# Reshaping a nanobody against a cAMP-binding domain

The target is a cAMP-binding domain from the Bacteroidota/Chlorobiota group, of the kind found in CRP and in regulatory subunits of cAMP-dependent protein kinases. The nanobody's site on it is largely helical and mixes acidic side chains with hydrophobic patches.

Target sequence: MKKSQEIFSPETIDLKSFEIFNGLTSEELEKLNQNLVCKSFKRSSVIYNEGSRINGAYIVVSGILKIYKTGFDGKEQIIRFAKEGDLIGFRSIVSQELACTTAEVIQDAILCYFPGDLMTDFIKKNPEFAMALMRLTCRELGESNKYLTDIAQKTVRERLAEVLLLLMDTFDLDENNTLQITLTREELANMVGTATESVIRLLSEFKADNLIELNGRKIRLLNIPKLIKIGNVYV

Starting nanobody: QLQLVESGGGLVQAGGSLRLSCTASGSTLAMGWFRQGPGKEREFVAYITWKSGNTYYADSVKGRFTISRDNAKNTLYLQMNSLKSEDTAVYYCAARYGYSVFSYVWGKGTRVTVSS

A model of the two together, with the target as the first chain:
Amino acid sequence: MKKSQEIFSPETIDLKSFEIFNGLTSEELEKLNQNLVCKSFKRSSVIYNEGSRINGAYIVVSGILKIYKTGFDGKEQIIRFAKEGDLIGFRSIVSQELACTTAEVIQDAILCYFPGDLMTDFIKKNPEFAMALMRLTCRELGESNKYLTDIAQKTVRERLAEVLLLLMDTFDLDENNTLQITLTREELANMVGTATESVIRLLSEFKADNLIELNGRKIRLLNIPKLIKIGNVYV
Amino acid sequence: QLQLVESGGGLVQAGGSLRLSCTASGSTLAMGWFRQGPGKEREFVAYITWKSGNTYYADSVKGRFTISRDNAKNTLYLQMNSLKSEDTAVYYCAARYGYSVFSYVWGKGTRVTVSS
Repeated sequence: MKKSQEIFSPETIDLKSFEIFNGLTSEELEKLNQNLVCKSFKRSSVIYNEGSRINGAYIVVSGILKIYKTGFDGKEQIIRFAKEGDLIGFRSIVSQELACTTAEVIQDAILCYFPGDLMTDFIKKNPEFAMALMRLTCRELGESNKYLTDIAQKTVRERLAEVLLLLMDTFDLDENNTLQITLTREELANMVGTATESVIRLLSEFKADNLIELNGRKIRLLNIPKLIKIGNVYV
Repeated sequence: QLQLVESGGGLVQAGGSLRLSCTASGSTLAMGWFRQGPGKEREFVAYITWKSGNTYYADSVKGRFTISRDNAKNTLYLQMNSLKSEDTAVYYCAARYGYSVFSYVWGKGTRVTVSS
């Protein structure tokens, strides 16, 4: 069964609110508006696959995506999430390389396709836009370097606490302090960078320590201050 | 790059009140207050998620401190009441701005001194 997709008018999307576009002129914003194709995507839709050629980038207007690589054994490593305000897939356009990650919808999304030839034209003609992309790339490189240090120096237990807090900060809690995003234990392990069995064991330990409650895949956070301490988010 | 500017520190008598402010130069996902007293490690004080406004406090400050925000001004507040000498510290604002566990930044801090 094909996933239903709707085409949305670009005029309903405030492109000026996206930080990456702050340096575009009014004429460039209008040209961008005239060339965007915006569609809705259901949960589980794959926007692009690792190893595929993509000819444009995507602007996330709403919804949530996971960005991941797949390892030798088929195990996924979640690199980051993308949500409203984010530009994804631009690395492939700038570097002229195949996609290095897979982007998959985990909460129903609206994405606008930013044609690669238009992006290249903006880079060539607008130094502020080119610098905005460079700053974004450098920031992502810096975050990747910090992540490498984290997996080398922190325990899985510390990283699980950090991941739970990231999910809280990114996707919020409901009125019962339950994470509004629901991930499988495998997806959590893929974020932490460990075996699924290790995450299951640690979640049981967090439950025994009254840090969380578990109801199926739903996770209720009971003691945010202690999770902050365990995760060493102070630094 | 996201920047945080704290203000509102100063000298206050025990039992008094003080209000700290922290202004972010851009959007954040969550913000919090931490403090470091003389000869002590930095410790958590209070935290707020930016979208829903859920708040969390260290046990040592519950009932005395209130964290709040003004979304229009990208400004975080810490209302500190019933201050004790143990509250003397440099207070730091911190914010999460991105979607990795390392996407956070610290302010330079503002000093609070509580005299007896």

Numbering is sequential along each chain and follows no antibody scheme. Every structure and effect on binding here is a computed prediction, not a measurement.

At the start, binder Phe34, Phe44 and Trp106 cover a patch formed by target Pro225, Ile228 and Tyr234. The binder's CDR2 region lies along target Met168, Asp169 and Asp172, while CDR3 reaches toward target Glu143 and Leu166. Each round modifies the reference, meaning the best design so far, and is judged against it.

## CDR3 and the target helices

Round 1 makes two replacements, V101T+Y104T. Binder Val101 rests against target Glu162 and Leu166, while binder Tyr104 only grazes target Val233 and Val235. Relative to the starting design, the pair is predicted to benefit binding, and it becomes the reference.

Binder Thr101 now lies against target Lys146 and Tyr147, and binder Phe102 leaves target Lys146 and Asp150 for Glu162. Binder Thr104 hydrogen-bonds to the backbone of target Val233 and contacts Tyr234. Either the rearranged loop or the new bond could help, so neither replacement can be credited alone.

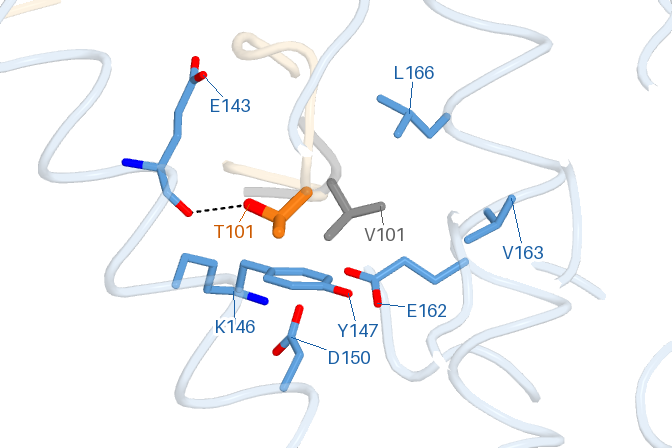
V101T is shown with the old side chain in gray, the new one in orange and target residues, including Lys146, Tyr147, Glu162 and Leu166, in blue. Only one of the repeated predictions is pictured each time, with dashes for its possible hydrogen bonds; the discussion ignores those that don't recur across predictions.

Round 2 tries T101I, replacing the threonine that sits against target Lys146 and Tyr147. Predicted affinity for this variant goes down, so the binder keeps Thr101. The isoleucine contacts target Leu166 and Met191 instead. Since valine also sat on Leu166, a purely hydrophobic side chain here may draw the loop toward a less favorable position.

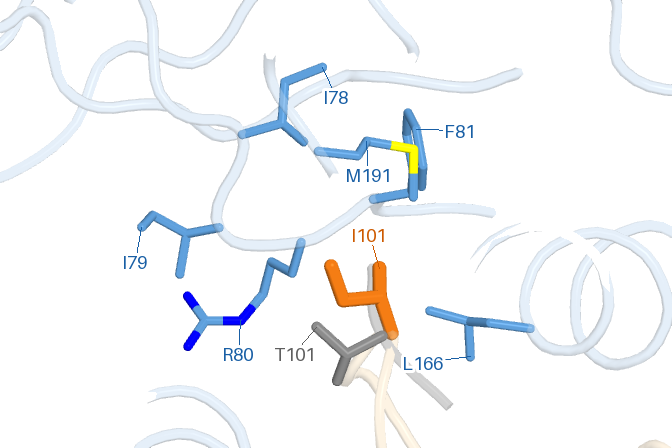
T101I is shown with the old binder laid onto the new pose, near target Arg80, Leu166 and Met191.

## CDR2 at the target surface

Round 3 concerns W50S, at a binder tryptophan with no consistent target contact. Modelled binding improves, and Ser50 joins the reference.

The serine forms hydrogen bonds with target Asp169 that involve both side-chain and backbone atoms. The backbone of binder Ala30 also bonds to that aspartate, while binder Tyr47 gives up its own bond to it. A small polar residue probably lets the loops settle closer around the carboxylate than a bulky indole does.

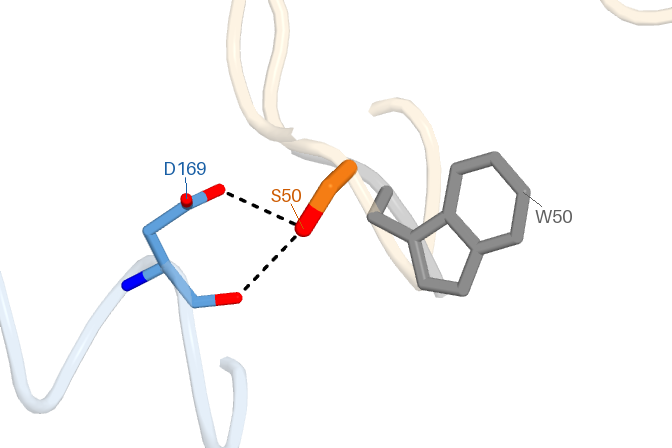
W50S is shown beside target Asp169.

## The middle of CDR3

Round 4 tests F102Y. In the reference, binder Phe102 nestles among target Glu162, Leu165, Leu166, Val233 and Tyr234. The replacement is expected to be detrimental to binding and is set aside.

Of those partners, tyrosine retains only Glu162 and Leu166, and backbone hydrogen bonds linking binder Ala30 and Ser50 with target Asp169 disappear. Burying a hydroxyl in mostly nonpolar surroundings is costly, which may explain the shift.

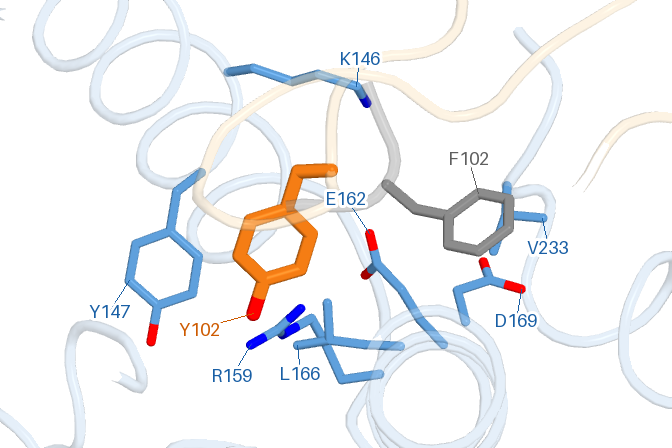
F102Y is shown among target residues including Glu162, Leu166 and Val233.

Round 5 combines K51S+F102Y. Binder Lys51 leans on target Asp172, and binder Phe102 occupies the patch around target Leu165 and Leu166. Predicted affinity falls, and the reference stands.

Binder Ser51 hardly reaches target Asp172, while the tyrosine lies against target Tyr147 and Leu166. Tyrosine again fails to reproduce the phenylalanine's contacts. The serine does not rescue it, though its own effect is not isolated.

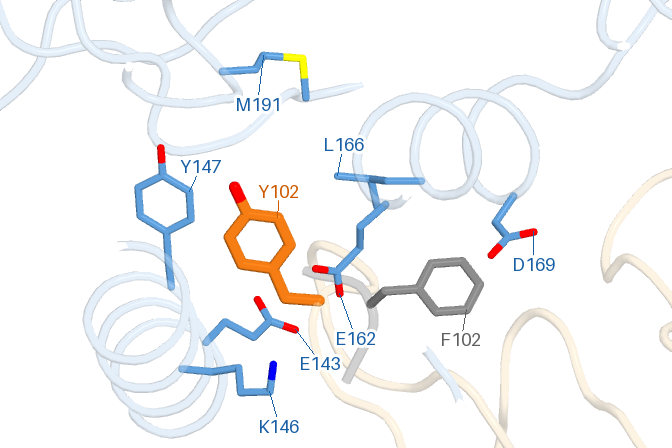
F102Y is shown with target residues including Tyr147, Glu162 and Leu166.

Round 6 turns to Y99R. Binder Tyr99 currently rests on target Arg139 and bonds through its backbone to target Glu143. The computed consequence is stronger binding, and Arg99 is carried forward.

The arginine keeps the backbone bond and adds a salt bridge with target Asp86. Its long, positively charged side chain seems well suited to reaching this acidic residue.

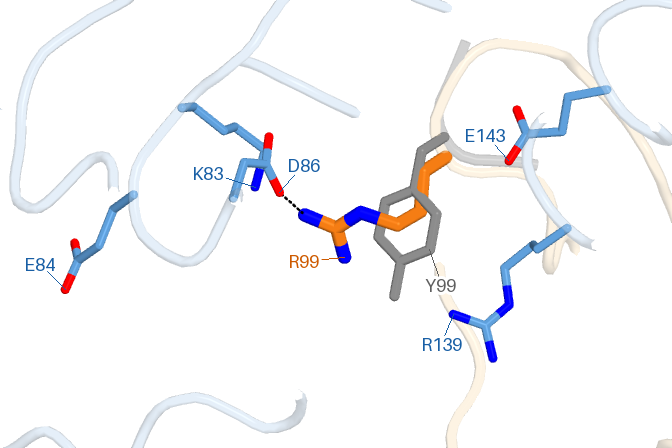
Y99R is shown with target residues including Asp86, Arg139 and Glu143.

## Around target Asp169 and Asp172

Round 7 introduces L29Y in CDR1, where the leucine just brushes target Asp169. The replacement is predicted to be roughly neutral for binding, so the binder retains Leu29.

Tyrosine makes similarly marginal contact. Elsewhere, binder Arg96 gains a hydrogen bond to target Thr170, and binder Tyr56 loses contact with target Met168. Position 29 appears too peripheral for this exchange to matter much.

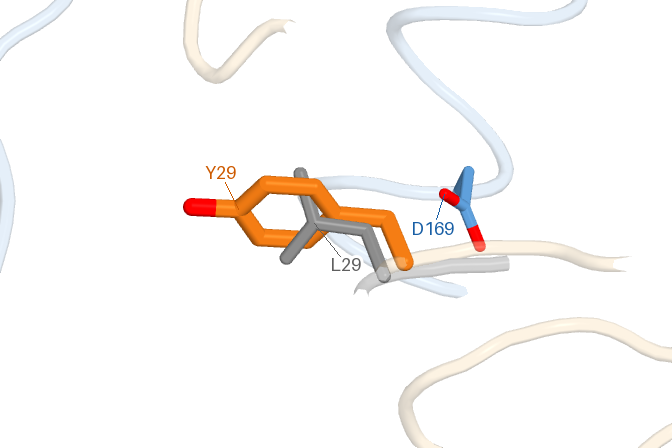
L29Y is shown near target Asp169.

Round 8 makes R96T, replacing a binder arginine that lies against target Asp169 and forms a salt bridge with it. Predicted affinity goes down, and Arg96 stays.

Threonine still touches the aspartate and hydrogen-bonds to it, but offers no countercharge. Backbone bonds between that aspartate and binder Ala30 and Ser50 are also lost, suggesting that the arginine helps hold the surrounding network together.

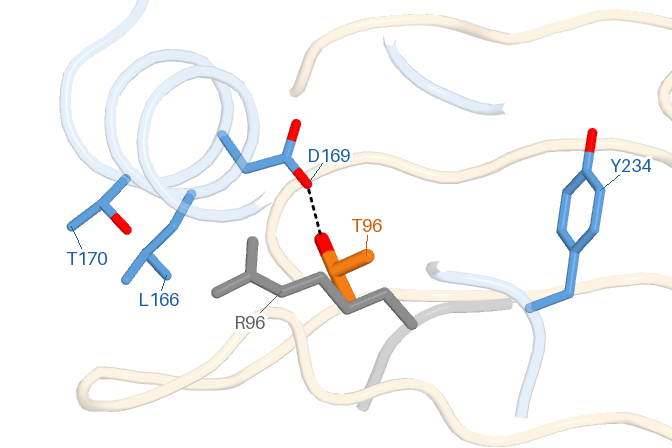
R96T is shown with target Leu166, Asp169, Thr170 and Tyr234.

Round 9 examines S50D, at the serine hydrogen-bonded to target Asp169. Modelled binding worsens greatly, and the reference keeps Ser50.

Binder Asp50 loses those bonds and only skims target Asp172. Farther away, binder Thr101 loses its backbone bond to target Glu143 and its contact with Lys146. Repulsion from the two target aspartates is a plausible cause, so being small and polar does not seem sufficient here.

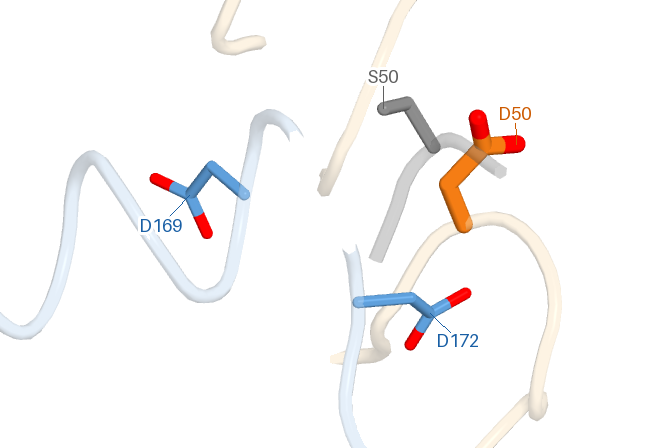
S50D is shown with target Asp169 and Asp172.

Round 10 applies K51E to the binder lysine resting on target Asp172. Relative to the reference, it is expected to be strongly detrimental to binding, and it is not kept.

Binder Thr49 and the backbone of binder Glu51 both bond to target Asp172, yet binder Ala30 and Ser50 lose backbone bonds with target Asp169. As in the previous round, negative charge beside an acidic surface probably costs more than the new contacts return.

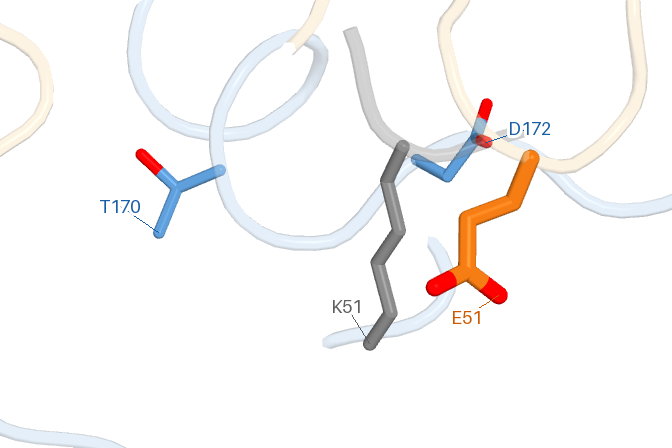
K51E is shown with target Thr170 and Asp172.

## Along target Leu166 and Met168

Round 11 pairs S100G+F102T. The backbone of binder Ser100 bonds to target Glu143, and binder Phe102 fills the patch that includes target Leu165, Leu166 and Val233. Predicted affinity drops sharply, and neither replacement is adopted.

Both new residues make only glancing contacts, and binder Ala30 loses its hold on target Asp169. Glycine may loosen the loop, and threonine may be too small to stand in for a ring, but this round cannot separate the two effects.

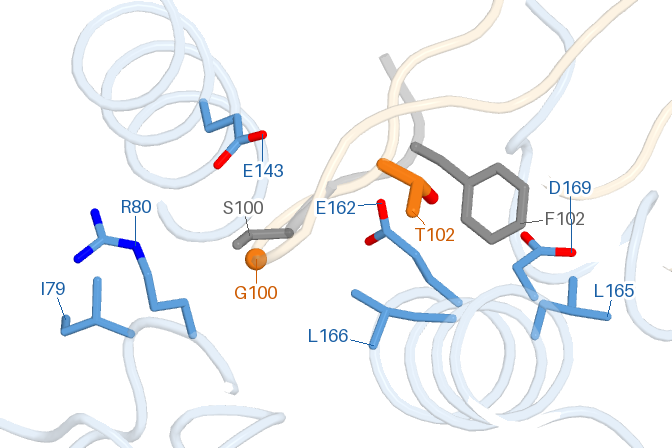
S100G+F102T is shown with target residues including Glu143, Leu165 and Leu166.

Round 12 looks at T49I, where the binder's threonine contacts target Met168. Computed binding weakens, so Thr49 remains.

Isoleucine still touches the methionine, so that contact does not explain the result. Binder Ala30 and Ser50, however, lose backbone bonds to target Asp169. The extra bulk or the missing hydroxyl may disturb the neighboring loops.

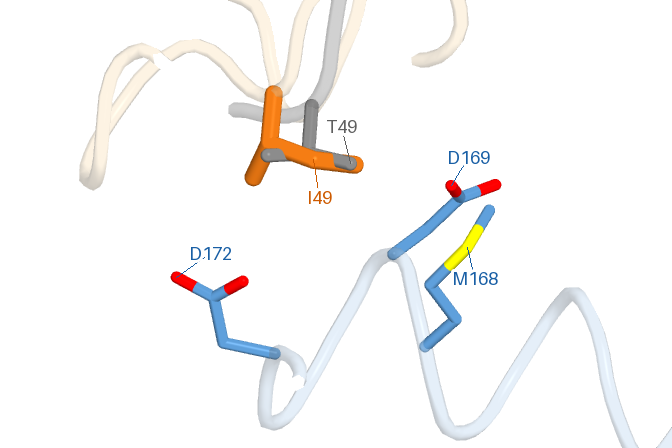
T49I is shown with target Met168, Asp169 and Asp172.

Round 13 tests Y47R. Binder Tyr47 lies across target Met168, Ile228 and Tyr234 and hydrogen-bonds to the last of these. The replacement is predicted to be highly detrimental to binding, and the tyrosine stays.

The variant cannot be placed reliably on the target, so its contacts are unknown. A flexible, charged side chain is presumably a poor substitute for an aromatic ring on this hydrophobic surface.

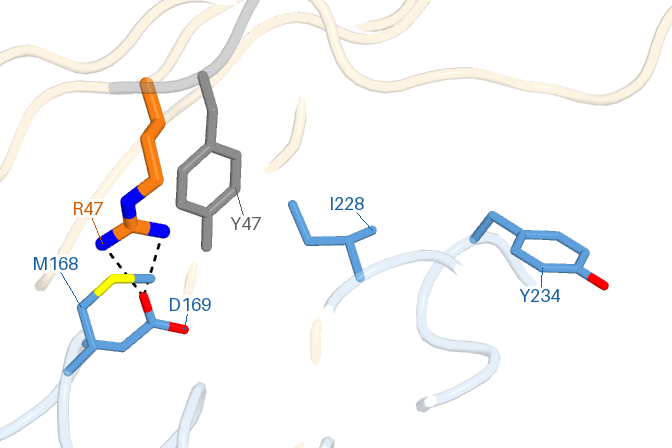
Y47R is shown with target Met168, Asp169, Ile228 and Tyr234.

## CDR3 beside target Glu143

Round 14 makes R99Y+T101P. Binder Arg99 forms a salt bridge with target Asp86, binder Thr101 contacts target Glu143, Lys146 and Tyr147, and both bond to Glu143 through their backbones. Predicted affinity falls steeply, leaving the reference unchanged.

The tyrosine rests on target Lys83 and Asp86, and the proline on target Leu166. Binder Ser100 also loses its bond to target Glu143, and binder Arg96 its salt bridge with target Asp169. Undoing round 6 probably accounts for some of the loss. Proline, which has no backbone NH to donate, may add to it.

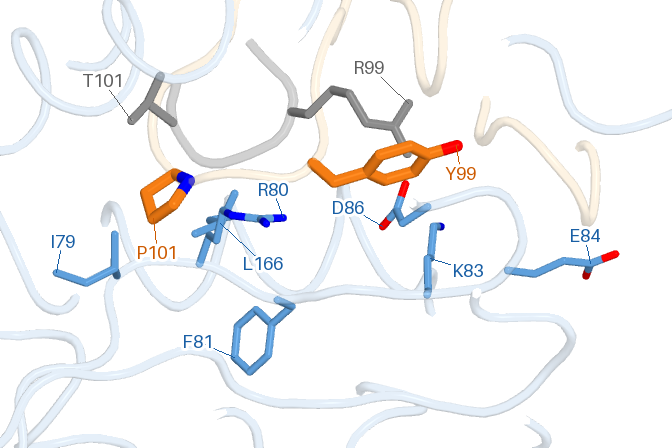
R99Y+T101P is shown with target residues including Lys83, Asp86 and Leu166.

## The whole interface

The best design overall is the reference established in round 6, W50S+Y99R+V101T+Y104T. It is predicted to bind far better than the starting nanobody, and its interface is modelled with confidence.

Final nanobody: QLQLVESGGGLVQAGGSLRLSCTASGSTLAMGWFRQGPGKEREFVAYITSKSGNTYYADSVKGRFTISRDNAKNTLYLQMNSLKSEDTAVYYCAARYGRSTFSTVWGKGTRVTVSS

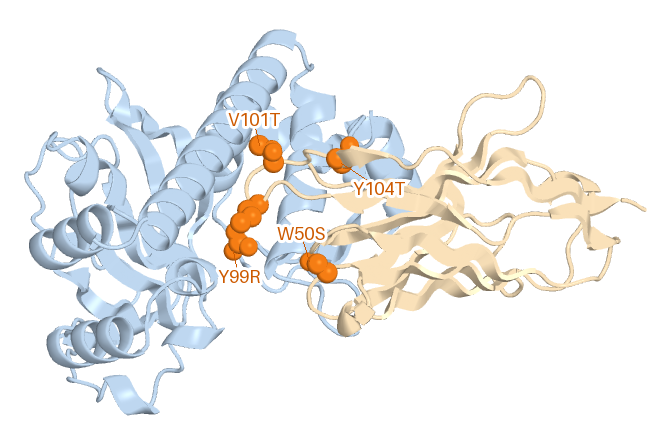
The whole final complex is shown with the target in pale blue, the binder in pale orange and the side chains that differ from the start as orange spheres.

The predictions favor a binder that meets this target's acidic residues with hydrogen-bond donors and positive charge. Target Asp169 is best served by the binder's small Ser50, its Arg96 and the backbone of Ala30, with threonine preferred over isoleucine at nearby position 49. Binder Lys51 and Ser52 meet target Asp172, binder Arg99 reaches target Asp86, and the backbone of binder residues 99 to 101 engages target Glu143.

On the hydrophobic patches, they favor aromatic rings: binder Tyr47 across target Met168, Ile228 and Tyr234, and binder Phe102 against target Leu165, Leu166 and Val233. Threonines at binder positions 101 and 104 are favored as a pair. The predictions argue against acidic residues at binder positions 50 and 51, arginine at 47, threonine at 96, isoleucine at 101 and tyrosine at 102. Glycine at 100, proline at 101 and threonine at 102 also look risky, though each appears only alongside another replacement.